A nanobody against a clostridial DUF1292 protein

The target, a DUF1292 domain-containing protein from Clostridia: MRQAEKTDEQIIRTEMCDAEGYRYTYDLLTRESRATASYRLPLYSVRVTLVTPEGKETTAELSDVFADPGRAILFFDHIRENLATPIDLPYIFEDEFHS

The starting nanobody: EVQLLESGGGLVQPGGSLRLSCAASGRTFSLLDMAWFRQAPGKERELVSEIKSDGSTKYADSVKGRFTISRDNSKNTLYLQMNSLKPEDTAVYYCNALLWSGFTLRGYWGQGTLVTVSS

Modelled complex:
Amino acid sequence: MRQAEKTDEQIIRTEMCDAEGYRYTYDLLTRESRATASYRLPLYSVRVTLVTPEGKETTAELSDVFADPGRAILFFDHIRENLATPIDLPYIFEDEFHS
Amino acid sequence: EVQLLESGGGLVQPGGSLRLSCAASGRTFSLLDMAWFRQAPGKERELVSEIKSDGSTKYADSVKGRFTISRDNSKNTLYLQMNSLKPEDTAVYYCNALLWSGFTLRGYWGQGTLVTVSS
């Protein structure tokens, strides 16, 4: 049994779009990670969920890859505007954004 | 779970050198794409250099020719050799690692080490 790694993660923005019977959900998430007992590091994640017309759900996530909220927001807007799918997500990150 | 711990930061005069180290936990080190980022006061965190698991490297234009990234898989350690340091290199330097897990690309970050370049 795999333990949950991110107990304090929060969704700070969600956008949904329906296109051609597909439902796209884009989440921007944040959490604080401790590098030491006295130090907190805010981290940002993006998640794409796609539901097909048949009801099949696929999800992909870039977890804790951004340390800057501005870069995370720009990336979130980019994938939403282009209707990125779960399969696309990690490759878009590698091609256009790195944190 | 990957844990990253940076060391080697300090105060150095312009033109000087420092070597940063990042010790990584776990047996997945050879699978990691790793990078150094830095954040100067009032600025966004920026990529300094990366080294992929296949050994390929990339550098920000501002550090090319002065900085060298390397890794030692036998010691689970990432390095950044910084030569010809300038005041504009002053920043907290962060170790970053990326690991695939299914459809998740997971990022890991260290706590940072401060480099101050000042006369």

The site spans a target strand from T58 to S63, the loop after it, and a helical face running from P90 to H98. The nanobody's CDR3 lies along the strand, with L105 and G107 hydrogen-bonding to it backbone to backbone, while framework residue W109 rests on target L43 and A67. Numbering is sequential along each chain and follows no antibody scheme.

All structures and binding outcomes here come from computation, and none has been measured. Each variant is built on and compared with the incumbent, the best design so far. Swaps always refer to the binder.

Might the T104Q+G107K variant be expected to bind the target more poorly? Yes, far poorer binding is expected. In the starting design, T104 only grazes target E61, while G107 makes a backbone hydrogen bond with target S63. The variant has no reliable modelled pose, so its contacts are unknown. A long lysine may not fit where glycine brings the chains close, though either swap could be responsible.

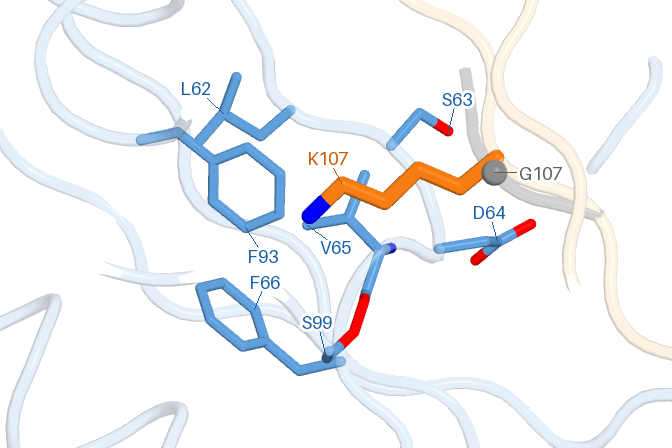
G107K laid onto the earlier pose near target S63, D64 and V65, with the old side chain gray, the new one orange and target residues blue. The close-ups each come from a single predicted structure, whose polar contacts are dashed; the discussion ignores those that don't recur across predictions.

If F103Y+G107N were made, would predicted binding suffer? Yes, severely, and no dependable pose emerges. F103 originally lies against target A60 and I87. Tyrosine would bring a hydroxyl to that nonpolar patch, and asparagine would add a side chain beside the paired backbones. Both are plausible liabilities.

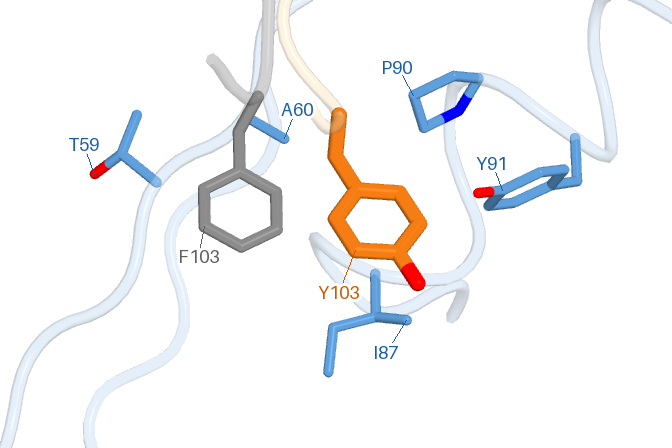
F103Y laid onto the earlier pose near target A60, I87 and P90.

What happens to predicted affinity when T104V+G107K is introduced? It falls steeply, and the binder cannot be placed with confidence. Valine is nearly the shape of threonine, at a position that hardly meets the target. Suspicion therefore leans toward the lysine replacing G107 opposite target S63.

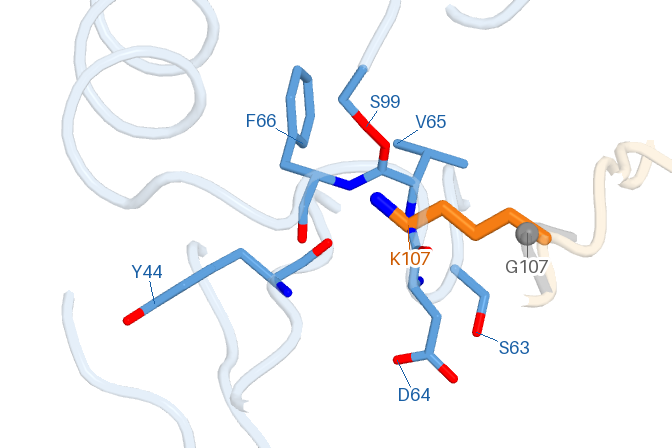
G107K laid onto the earlier pose near target S63, D64 and F66.

Relative to the incumbent, is T104D+R106A modelled as a tighter or a looser binder? Much looser, with no trustworthy pose. Removing R106 might have relieved repulsion from target K6, but aspartate at 104 would put a negative charge near target E61. That new repulsion is one possible cause. Evidently this stretch can be upset even with G107 intact.

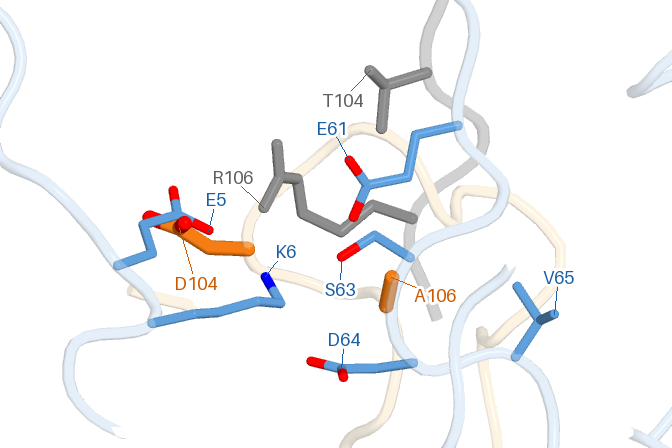
T104D+R106A laid onto the earlier pose near target K6, E61 and S63.

Should R106I+G107L be expected to bind more poorly? Yes, much more poorly, and its position on the target is uncertain. The swaps remove the positive charge near target K6 and put a branched hydrocarbon opposite target S63. Since nonpolar leucine fares no better than lysine or asparagine, the difficulty at 107 may be bulk of any kind.

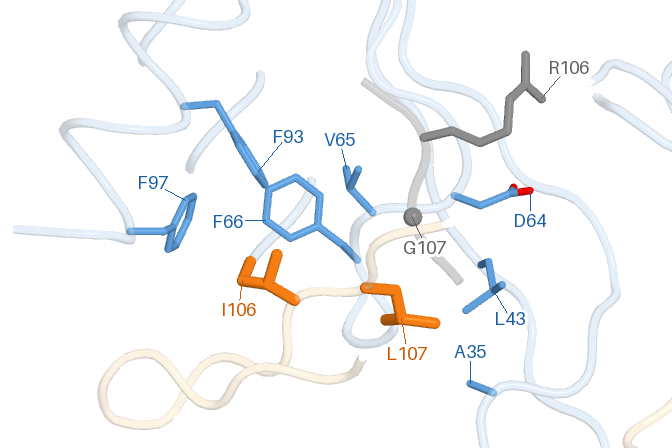
R106I+G107L with target L43, D64, V65 and F66.

If E50Y+L105H+R106K were made, would modelled binding suffer? Yes, greatly, leaving no credible pose. E50 only skims target H98 in the starting design, and lysine preserves the charge at 106. L105, however, presses against target L62 and F93 while its backbone bonds to E61 and S63. Polar histidine in that oily spot is the likeliest culprit, though it is not tested alone.

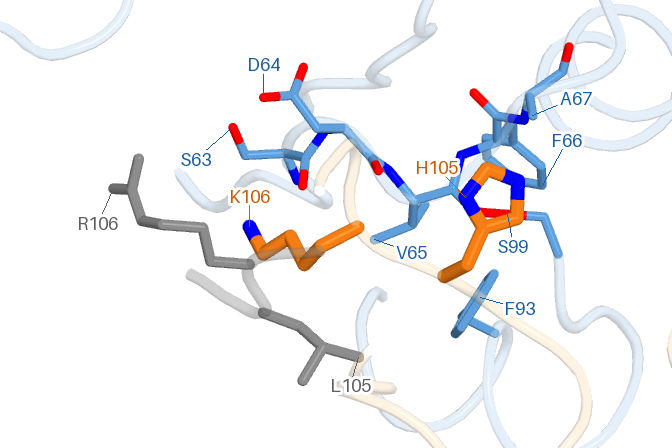
L105H+R106K laid onto the earlier pose near target S63, V65 and F93.

What happens to computed affinity with R106G+G107N? It drops sharply, and the pose is unresolved. Glycine moves back one position, so the residue facing target S63 again carries a side chain. The new glycine could also make the strand too flexible, and losing the charge near target K6 brings no rescue. The starting design remains the incumbent.

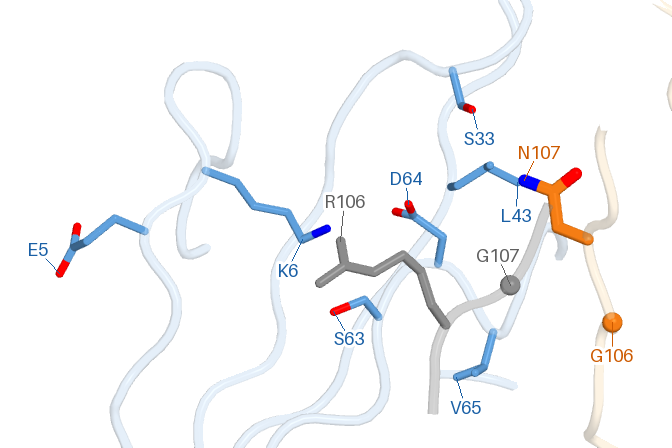
R106G+G107N with target K6, S63, D64 and V65.

Is F103L+L105M predicted to be tighter or looser than the incumbent? Tighter. L103 keeps the contact with target A60, gives up I87, and gains a backbone hydrogen bond to E61. M105 preserves the strand pairing and the contacts with target L62 and F93, and also reaches V65 and E94. Binder R106 now hydrogen-bonds to target S63, while binder Q111 leaves target A35. The longer pairing plausibly helps, although the swaps share the credit. This variant becomes the incumbent.

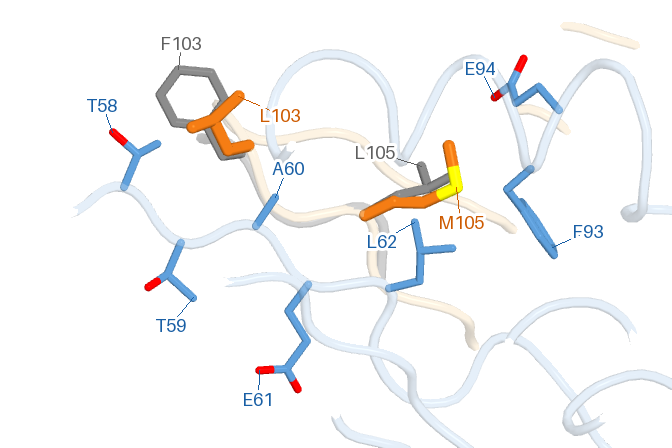
F103L+L105M with target A60, E61, L62, F93 and E94.

Might M34L+K52R+M105L be expected to bind more poorly? No; binding should be similar. Position 34 has no lasting target contact with either side chain. The incumbent's K52 forms a salt bridge with target E94, whereas arginine merely brushes E94 and H98. L105 loses E94 but keeps L62, V65 and F93, and the bond from binder R106 to target S63 disappears. These lost contacts seem to matter little, hinting that the previous gain owes more to L103 than to M105. The swaps are not kept.

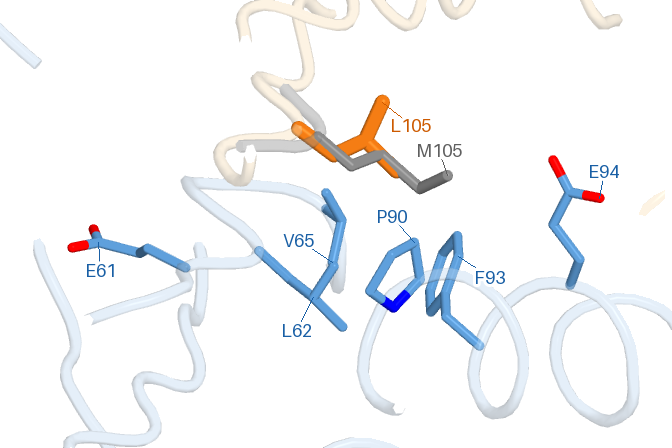
M105L with target L62, V65, F93 and E94.

If A35L+N96M were made, would predicted binding suffer? No, it would improve. Binder A35 scarcely reaches target H98, but leucine extends to target F97, which binder F37 now also meets. M96 trades asparagine's hydrogen bond with H98 for nonpolar contact with target V65, and binder Q111 loses touch with target Y39. Covering more hydrophobic surface probably outweighs these losses. Both swaps are carried forward.

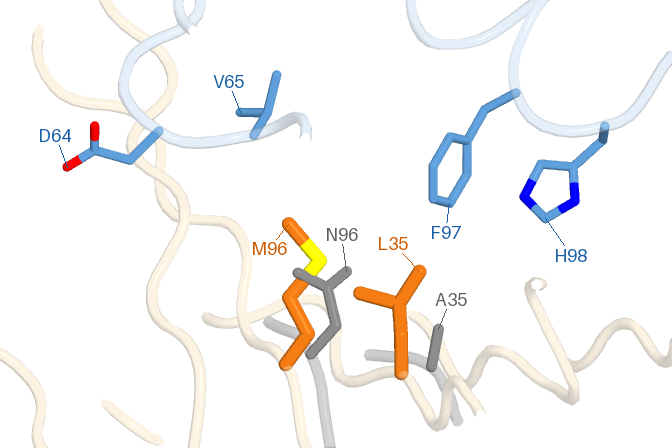
A35L+N96M with target V65, F97 and H98.

What happens to modelled affinity when E50T+M105L is introduced? It holds steady. In this incumbent, E50 lies against target H98 and hydrogen-bonds to it, while the shorter threonine hardly reaches it. L105 keeps methionine's backbone bonds and F93 contact, and adds target L62. Either the bond to H98 is worth little or leucine offsets its loss. The incumbent stays.

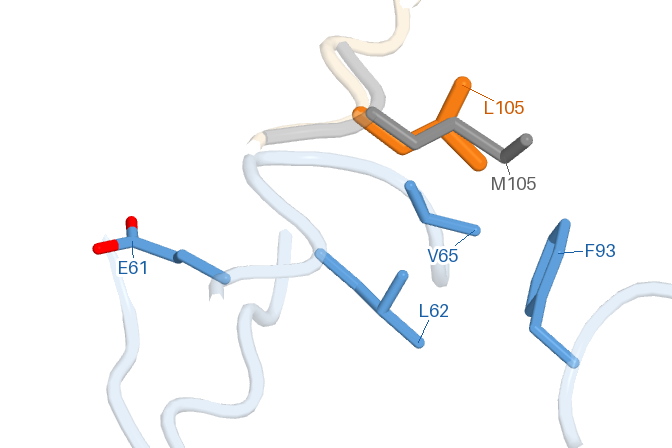
M105L with target E61, L62, V65 and F93.

Relative to the incumbent, is L32Y+L98M+M105L a tighter or a looser binder in the prediction? Tighter. Position 32 makes no steady target contact before or after. At 98, leucine touches target V65 and F93, whereas flexible methionine lies against F93 and F97. L105 covers V65 and L62 as well as F93, and binder D33 no longer sits near the like charge of target E94. Positions 98 and 105 may now share the hydrophobic surface more efficiently, though an indirect effect of Y32 cannot be excluded. All three swaps pass into the new incumbent.

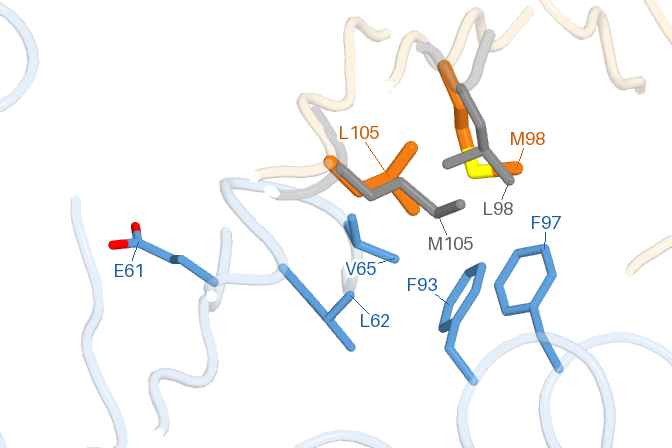
L98M+M105L with target L62, V65, F93 and F97.

Might L35Y+L103F be expected to bind more poorly? Yes, poorer binding is expected. Y35 still meets target F97, and F103 retains A60 and the backbone bond to E61 while adding T58. Binder M98 gains target V65, but binder E50 comes near the negative charge of target E94. That repulsion, or a less comfortable fit for the rings, may be the cost; the contacts alone do not settle it. The leucines stay.

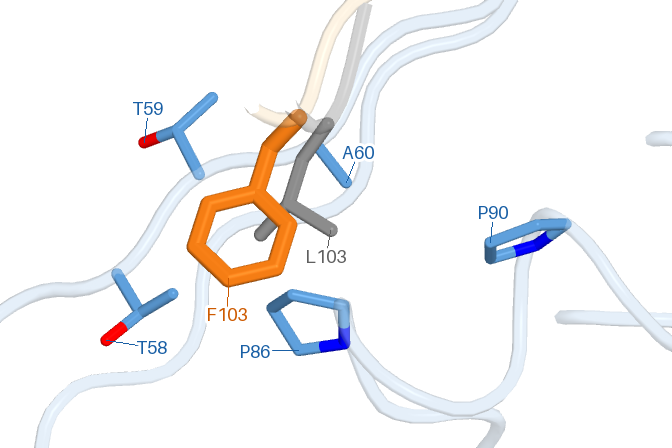
L103F with target T58, A60 and P90.

If W100F+L103W were made, would computed binding suffer? Yes, heavily. F100 still rests on target P90, though with a smaller ring. W103 touches target A60 and I87 but loses the backbone bond to E61, and binder R106 settles against target S63. The bulky indole may pry the end of the pairing apart, although shrinking residue 100 could also contribute. Neither swap is kept.

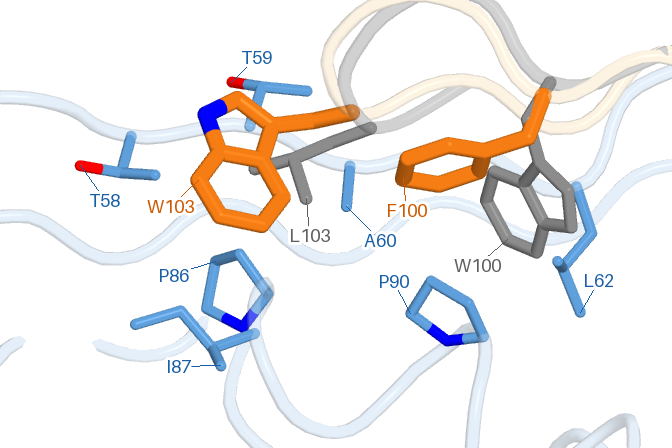
W100F+L103W with target A60, I87 and P90.

What happens to predicted affinity with T104W+G107Q? It falls a long way, and no reliable pose is found. The incumbent's T104 only skims target E61 and S63, and G107 still bonds to the S63 backbone. Both swaps add bulk along the paired strand, and the result fits the idea that 107 has no room for a side chain.

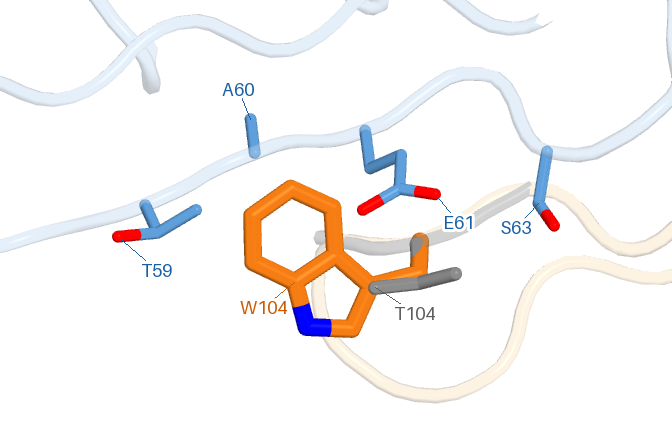
T104W laid onto the earlier pose near target T59, E61 and S63.

Is E50T+R106H modelled as tighter or looser than the incumbent? Neither; predicted affinity is about the same. T50 again gives up the hydrogen bond to target H98. H106 removes the like-charge approach to target K6 and only grazes S63. Unless these effects cancel, both are minor. Arginine thus appears dispensable at 106, which points toward the accompanying swaps in the earlier variants that replaced it. The incumbent is unchanged.

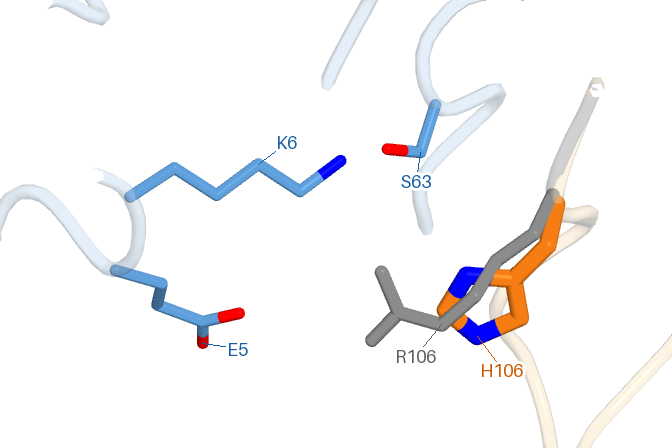
R106H with target E5, K6 and S63.

The best design overall carries L32Y+A35L+N96M+L98M+F103L. It has a confidently modelled interface and is predicted to bind far better than the start.

Its sequence: EVQLLESGGGLVQPGGSLRLSCAASGRTFSLYDMLWFRQAPGKERELVSEIKSDGSTKYADSVKGRFTISRDNSKNTLYLQMNSLKPEDTAVYYCMAMLWSGLTLRGYWGQGTLVTVSS

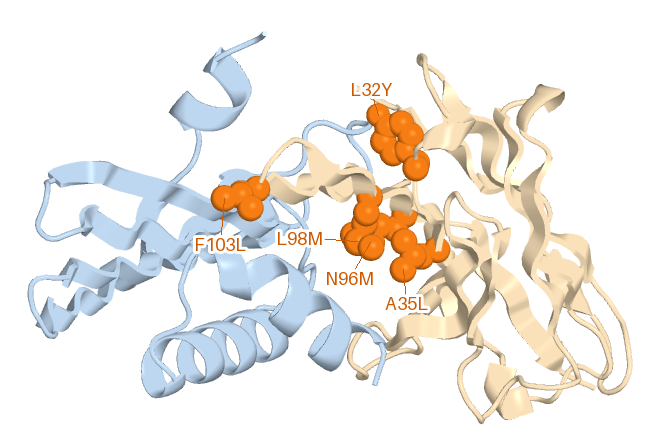
The final complex, with the target pale blue, the binder pale orange and the side chains that differ from the start shown as orange spheres.

The predictions favor, above all, a CDR3 whose backbone pairs with target E61 and S63 through binder positions 103, 105 and 107. They favor leucine over aromatic rings at 103, leucine or methionine at 105, and glycine at 107. Every variant replacing G107 or T104 loses its reliable pose, though none of those swaps is made alone.

Beside the strand, the favored designs cover target V65, F93 and F97 with aliphatic side chains: L35, M96 and M98, together with L105. They retain binder W100 on target P90 and binder W109 on target L43 and A67. The polar contacts of binder positions 50, 52 and 106 appear more negotiable. The changes to avoid, on these predictions, are any side chain at 107, a polar residue at 105, a bulky ring at 103, and probably a negative charge beside target E61.